User: The target is a type II toxin-antitoxin system RelE/ParE family toxin from Acidobacteriota.

Target sequence: MRRLFLLTPEAKSDLEQILLDIAEDSPDTAERLRQEFYEGLQSLGRLPGIGHYHDELLSRKYRFWNFYSYVVAYVWEARPIQVISVVHGARDLAVFFNLRVGQDT

Starting nanobody, numbered sequentially: QVQLVESGGGLVQPGGSLRLSCAASGFTYRIPIFYWVRQAPGKGPEWLSHMRLVGGRTKYTDSVKGRFTISRDNAKNTLYLQMNSLKPDDTAVYYCVALEVGLYLTKYWGQGTQVTVSS

Predicted starting complex, target first:
Amino acid sequence: MRRLFLLTPEAKSDLEQILLDIAEDSPDTAERLRQEFYEGLQSLGRLPGIGHYHDELLSRKYRFWNFYSYVVAYVWEARPIQVISVVHGARDLAVFFNLRVGQDT
Amino acid sequence: QVQLVESGGGLVQPGGSLRLSCAASGFTYRIPIFYWVRQAPGKGPEWLSHMRLVGGRTKYTDSVKGRFTISRDNAKNTLYLQMNSLKPDDTAVYYCVALEVGLYLTKYWGQGTQVTVSS
């Protein structure tokens, strides 16, 4: 079966830290959320255009998709789509993305 | 083969103390979170305490806070639960649980050790 999405190493690390924070209180909740997230990413890979642009954060190479309070950034025209981050929406997103993408030199 | 072995259970009078140990073996990498869980007869499991490897964060359920202390010895790959001021309500089988992060979040359970608090 063709893969619909990829997580960059940094996005994998983002997700692991989020899941570990949740798992401290409830491992079962963390596993359910992991399953829901992967199912959401499968849907996103089937219809990459459902995410939104945020021109103030990143170029239109990237789209943004909300999953609960988290913001998922991905390269939406790549096949499979390439997820570059999973970040809580309350963080300073401009700083976060400047560090994540601005360091690709 | 991953394995968790609890020990240190037994019979103790109310107000007494016990120290439980959980020896972990067969894990390739460090365990990100350990838990202590107990199950009294006829009741569901109660998640008592956990210890996160990174940062050493610990948390306790209200019923044991101030009486029980979780700790670990990374060199021996061993988790501990120091139980003080024991009450009859603490009577249960005590389990060590390790969380592993891989393709799935997998819980590994020990066999359990019996703690009985009785006059």
């Amino acid at each position: 079966m063709r893969r619909l999405f990829l997580l960059t190493p940094e996005a994998k690390s983002d997700l692991e830290q989020i899941l570990l924070d949740i798992a401290e209180d409830s491992p079962d909740t963390a596993e359910r959320l992991r399953q829901e997230f992967y199912e959401g990413l499968q849907s996103l890979g089937r219809l990459p255009g459902i995410g939104h642009y945020h021109d103030e954060l990143l170029s239109r190479k990237y789209r943004f998709w909300n999953f609960y309070s988290y913001v998922v950034a991905y390269v939406w025209e790549a096949r499979p789509i390439q997820v570059i981050s999973v970040v809580h929406g309350a963080r300073d997103l401009a700083v976060f993305f400047n560090l994540r993408v601005g360091q690709d030199t | 083969q991953v394995q968790l072995v609890e020990s240190g259970g037994g019979l103790v009078q109310p107000g007494g103390s016990l120290r439980l140990s959980c020896a972990a073996s067969g894990f390739t990498y460090r365990i990100p979170i350990f838990y202590w869980v107990r199950q009294a007869p006829g009741k569901g499991p109660e998640w008592l305490s956990h210890m996160r490897l990174v940062g050493g964060r610990t948390k306790y359920t209200d019923s044991v806070k101030g009486r029980f202390t979780i700790s670990r010895d990374n060199a021996k790959n061993t988790l501990y639960l120091q139980m003080n001021s024991l009450k009859p309500d603490d009577t249960a089988v005590y389990y060590c649980v390790a969380l592993e992060v891989g393709l799935y979040l997998t819980k590994y359970w020990g066999q359990g050790t019996q703690v009985t608090v009785s006059s």

Reply: All structures and binding outcomes here are computed predictions, untested by experiment.

User: Is this binder improved by Arg52Ala + Leu99Met?

Reply: It appears not; predicted binding worsens greatly. In CDR2, Arg52 forms salt bridges with the target's Asp21 and Glu24, hydrogen-bonds to its Gln17 and lies against its Leu20, while binder Leu99 only grazes the surface. The variant has no reliable pose, plausibly because alanine cannot replace that network.

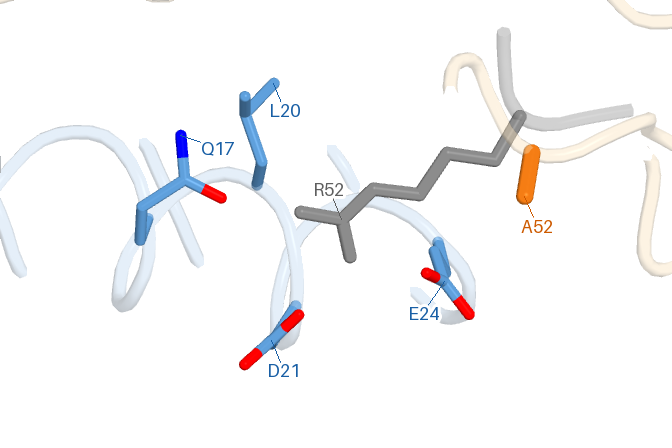
Arg52Ala is overlaid on the earlier pose near target Gln17, Leu20, Asp21 and Glu24, with the old side chain gray, the new orange and target residues blue. Each close-up shows one of several predicted models, with close polar atoms joined by dashes; the text counts only contacts that most of the models share.

User: Which direction does affinity move with Leu105Phe?

Reply: Downward, as modelled. Leu105 in CDR3 nestles against the target's helical Leu19, Ala30 and Arg34. Phenylalanine keeps these and adds target Ala23, so the contacts do not explain the decline.

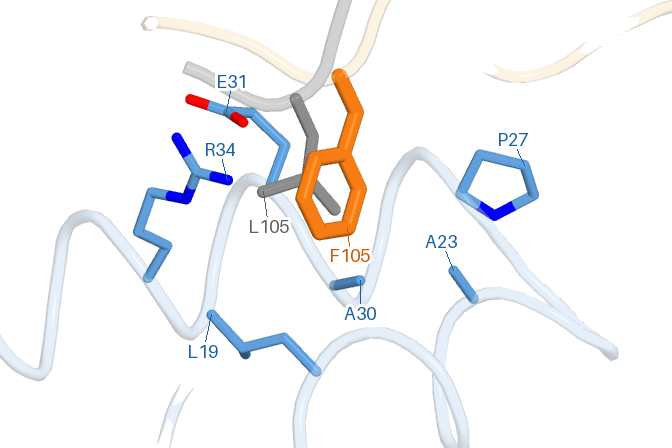
Leu105Phe is shown among target Leu19, Ala23, Ala30 and Arg34.

User: Will Ile33Leu + Lys59Asp let the binder engage more strongly?

Reply: No, far less strongly, by prediction. Ile33 rests on the target's Leu20, Ala23 and Glu24, and Lys59 pairs with its Asp25. No dependable complex emerges afterward. Aspartate facing an acidic patch may be repelled, though this round cannot separate the mutations.

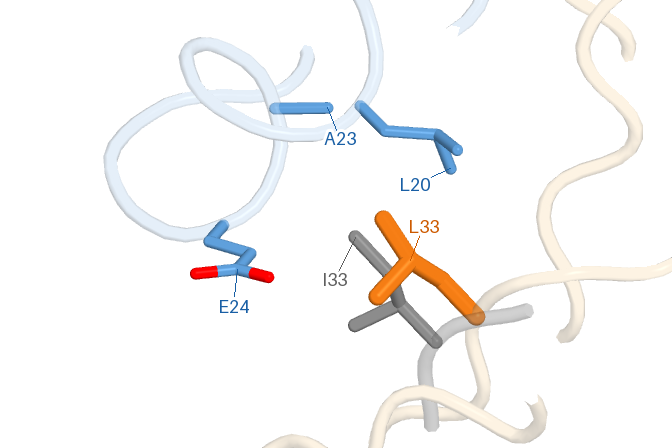
Ile33Leu is shown beside target Leu20, Ala23 and Glu24.

User: Predict the effect of Pro32Tyr + Val101Met on complex formation.

Reply: It is predicted to be strongly disfavoured. Both original residues touch target Leu20, and Val101 also meets target Glu16. The variant cannot be placed with confidence, perhaps because the larger side chains crowd this helix.

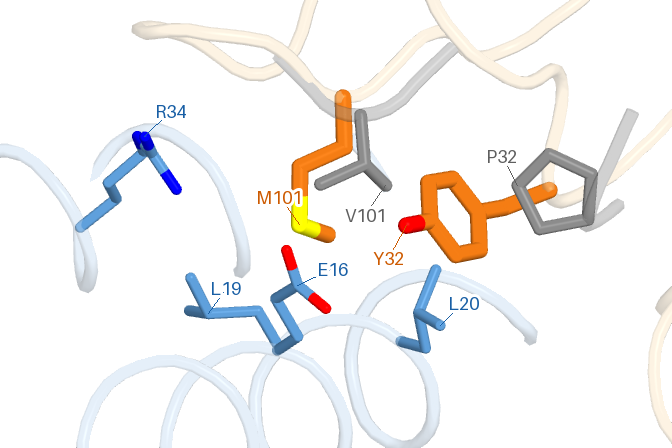
Pro32Tyr + Val101Met is shown near target Glu16, Leu19, Leu20 and Arg34.

User: Is the binder improved by Pro32Lys?

Reply: It appears so; predicted binding strengthens. This CDR1 position retains its contact with target Leu20 and gains a salt bridge to target Glu16. Lysine's flexible stem and charged tip may suit that pairing. This becomes the working design.

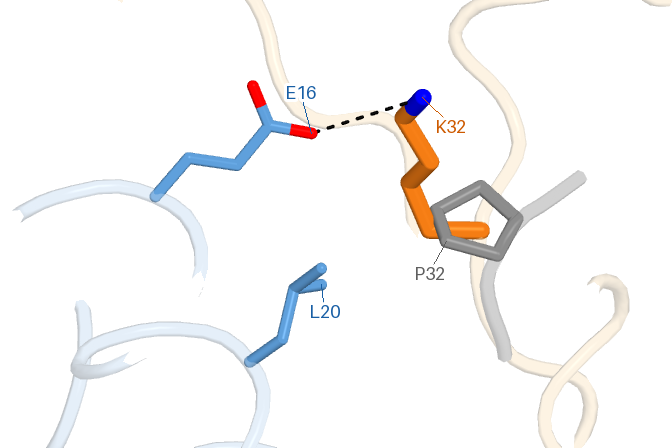
Pro32Lys is shown with target Glu16 and Leu20.

User: Which way does affinity move with His50Met + Gly102Thr?

Reply: Upward, in the prediction, and both join the working design. Met50 stays against target Glu24 without histidine's hydrogen bond to that backbone. Thr102 brushes target Glu16, where glycine has no lasting contact. Elsewhere, Lys59 gains a salt bridge to target Glu24 and Leu103 reaches target Lys12, while Lys32 and Arg57 lose their bridges to target Glu16 and Asp21, respectively. The benefit may come from the interface resettling, and neither mutation can claim it alone.

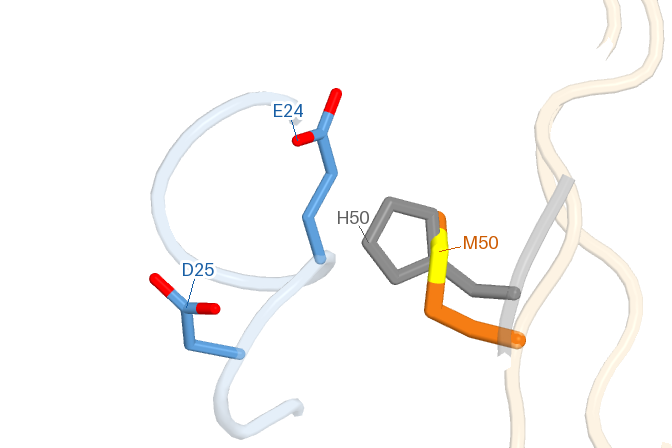
His50Met is shown beside target Glu24 and Asp25.

User: Will Lys32Arg + Tyr35Arg make it engage more strongly?

Reply: No, much weaker binding is expected. Position 32 still touches target Leu20. Arg35 keeps tyrosine's contacts with the target's Ala23 backbone and Pro27, adding a hydrogen bond to its Glu24 backbone. Val101 leaves target Glu16, but other packing appears, so the contacts offer no clear explanation. An aromatic ring may simply suit the proline better.

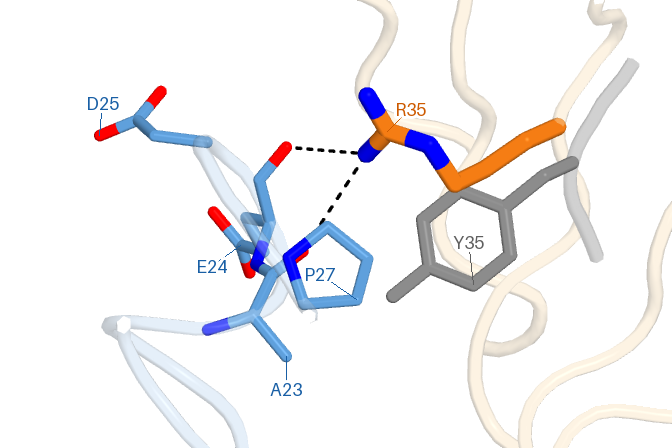
Tyr35Arg is shown near target Ala23, Glu24 and Pro27.

User: What does Val101Lys + Leu105Tyr do to complex formation?

Reply: It is predicted to be disfavoured. Lys101 loses valine's contact with target Glu16, despite the complementary charge. Tyr105 keeps the target's Leu19 but trades its Ala30 and Glu31 for Arg34. Poorer packing may outweigh a regained hydrogen bond from Arg52 to target Gln17.

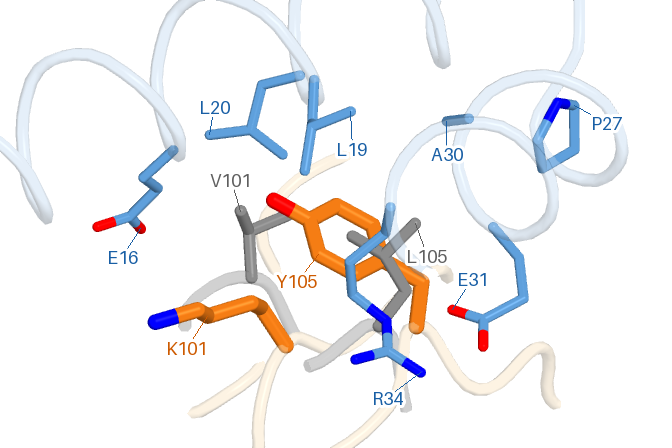
Val101Lys + Leu105Tyr is shown with target Glu16, Leu19, Ala30, Glu31 and Arg34.

User: Is Arg57Met + Tyr104Gln an improvement?

Reply: It appears not; predicted binding hardly changes, so the working design stands. Met57 replaces a salt bridge to target Glu24 with packing, and position 104 still only skims target Arg34. Leu103 gains target Leu15 while Lys107 loses its bridge to target Asp28, changes that may offset each other.

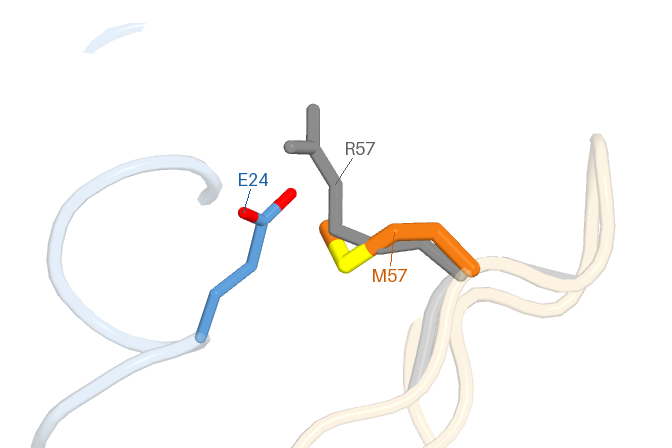
Arg57Met is shown beside target Glu24.

User: Where does affinity go with Lys59Met + Leu103Pro?

Reply: Sharply downward, as computed. Lys59's salt bridges to target Glu24 and Asp25 give way to packing against Glu24 alone. Pro103 loses leucine's contacts with the target's Leu7 and Lys12, and its backbone hydrogen bond shifts from target Tyr38 to Arg34. Either loss could be responsible, and Lys32 pairing again with target Glu16 does not compensate.

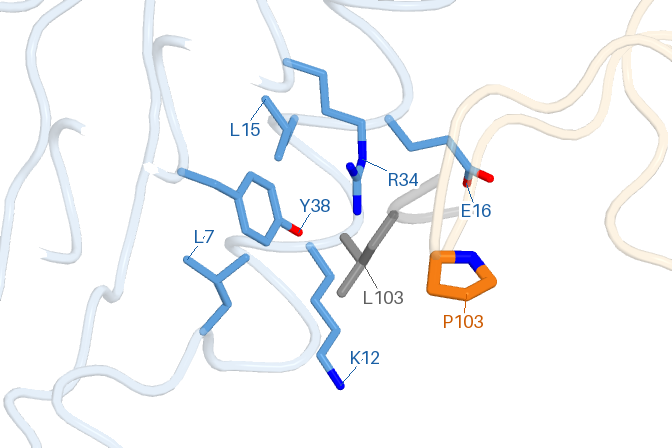
Leu103Pro is shown among target Leu7, Lys12, Arg34 and Tyr38.

User: Will Arg52Lys + Arg57Gly let it engage more strongly?

Reply: No, less strongly, in the model. Lys52 preserves the salt bridge to target Glu24 but loses target Leu20. Gly57 gives up arginine's bridge to that glutamate, as does the unchanged Lys59. Thinning the positive cluster there is a likely cause.

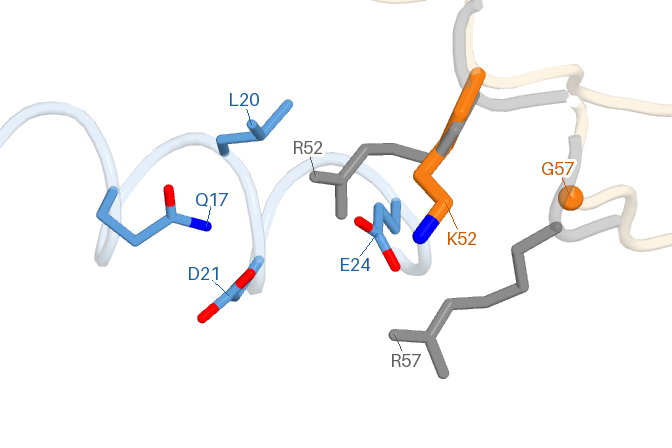
Arg52Lys + Arg57Gly is shown near target Leu20, Asp21 and Glu24.

User: Predict how Tyr104Glu + Lys107Arg affects complex formation.

Reply: It is predicted to be favoured, and both enter the working design. Glu104 turns a glancing contact with target Arg34 into a salt bridge. Arg107 keeps lysine's bridge to target Asp28, and also lies against target Pro27 and hydrogen-bonds to its backbone. Leu105 regains target Arg34. Charge matching and arginine's broader hydrogen-bonding group may both help.

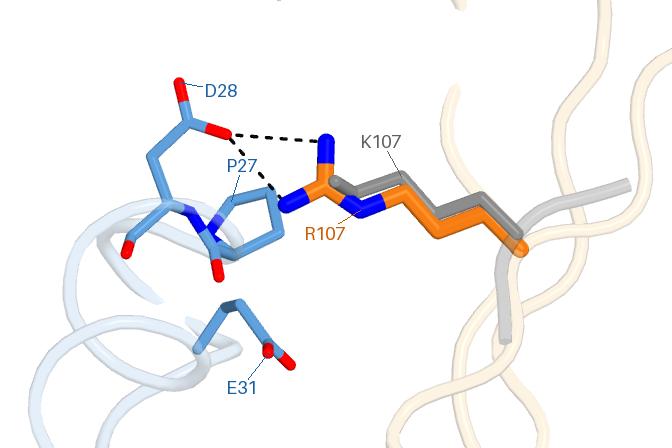
Lys107Arg is shown with target Pro27, Asp28 and Glu31.

User: Is the binder improved by Thr102Gly + Leu105Ile?

Reply: It appears not; modelled binding worsens. Position 102 loses a faint contact with target Leu19, and Ile105 no longer packs against that residue. Elsewhere, Arg107 gains a salt bridge to target Glu31 but drops its hydrogen bond to Pro27, and Arg52 and Leu103 lose some packing. Isoleucine, branching nearer the backbone, may fit less well.

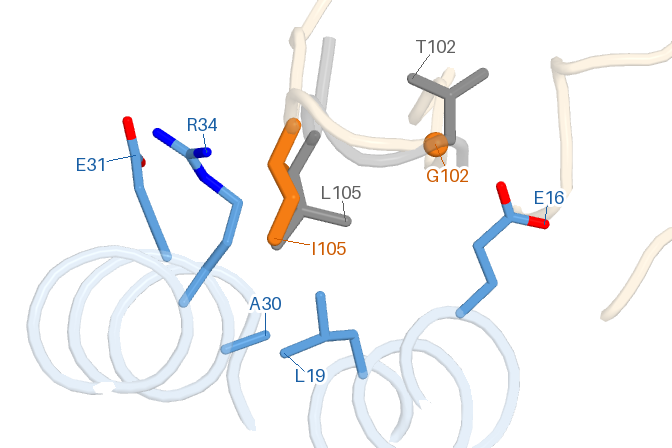
Thr102Gly + Leu105Ile is shown near target Glu16, Leu19, Ala30 and Arg34.

User: Which direction does affinity move with Val54Glu?

Reply: Nowhere; it is predicted to stay about level, and the working design keeps valine. Neither side chain holds a contact with the target from this CDR2 position, which probably explains the indifference.

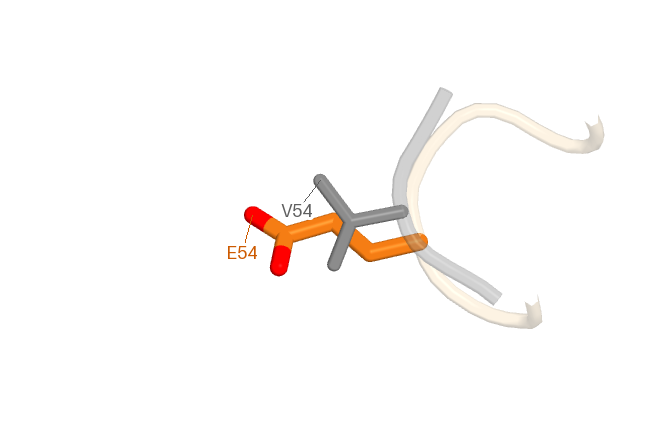
Val54Glu is shown with no target residue close enough to draw.

User: Will Ile33Leu alone let it engage more strongly?

Reply: No, about as strongly, by prediction, so isoleucine stays. Leucine covers the same target Leu20, Ala23 and Glu24, though some contacts elsewhere lapse. This points to Lys59Asp as the trouble in the third round, although the surrounding design now differs.

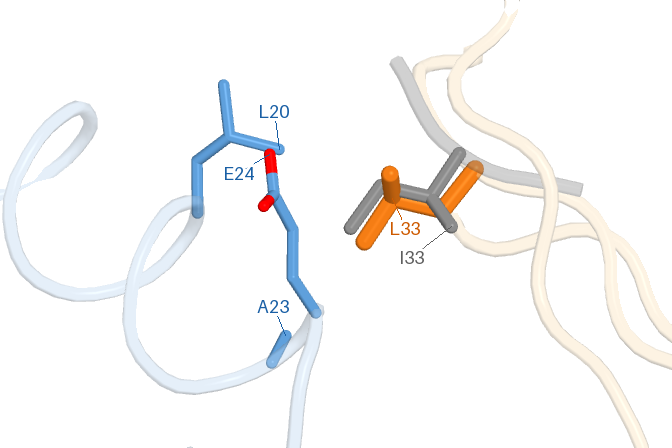
Ile33Leu is shown against target Leu20, Ala23 and Glu24.

User: What happens to complex formation with Ile33Lys + Arg52Ser?

Reply: It is predicted to be heavily disfavoured, with no trustworthy pose. Both original residues cover target Leu20 and Glu24, and Arg52 bridges to target Asp21 and Glu24. Putting a charge into that packing while removing the arginine probably undermines the site.

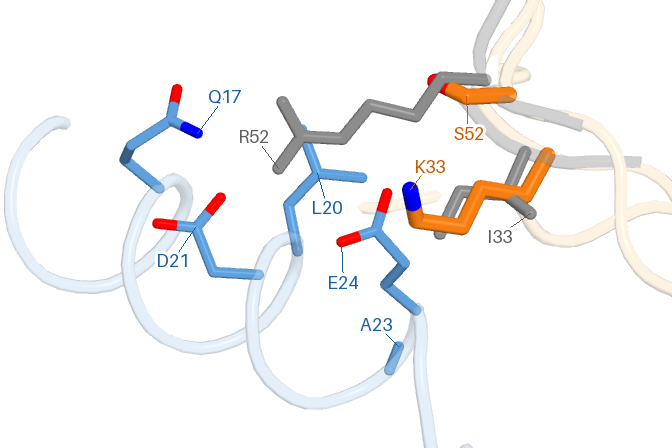
Ile33Lys + Arg52Ser is shown near target Leu20, Asp21, Ala23 and Glu24.

User: Which design is best overall?

Reply: The one carrying Pro32Lys + His50Met + Gly102Thr + Tyr104Glu + Lys107Arg. It is predicted to bind far better than the start, with moderate confidence in its interface.

Final sequence: QVQLVESGGGLVQPGGSLRLSCAASGFTYRIKIFYWVRQAPGKGPEWLSMMRLVGGRTKYTDSVKGRFTISRDNAKNTLYLQMNSLKPDDTAVYYCVALEVTLELTRYWGQGTQVTVSS

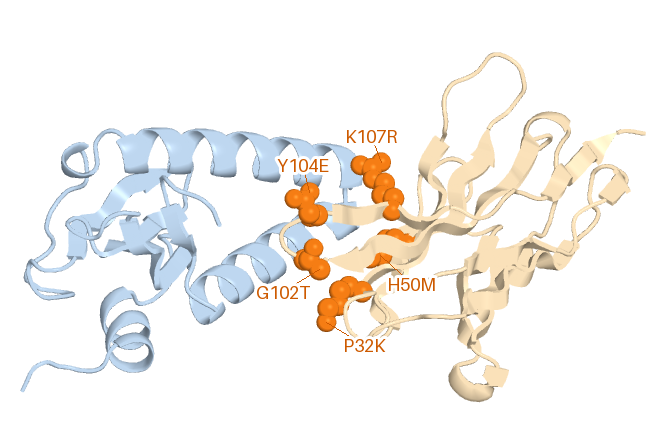
The final complex is shown with the target pale blue, the binder pale orange and the changed side chains as orange spheres.

User: What does this target want from a binder?

Reply: The predictions favour positive side chains at binder positions 52 and 59, facing the target's acidic Asp21, Glu24 and Asp25; position 57 appears to accept arginine or methionine. They also favour Glu104 and Arg107, tested only together, opposite target Arg34 and Asp28.

For packing, they favour binder Lys32 and either isoleucine or leucine at 33 over target Leu20, and retaining aromatic Tyr35 and Trp47 against target Pro27. In CDR3, aliphatic Val101, Leu103 and Leu105 cover the target's Leu20, Leu15 and Leu19, respectively.

On the binder, they argue against aromatic rings at 105 and, less directly because the evidence comes from paired mutations, against shortening Arg52, removing Lys59's positive charge, or introducing lysine at 33, arginine at 35 or proline at 103.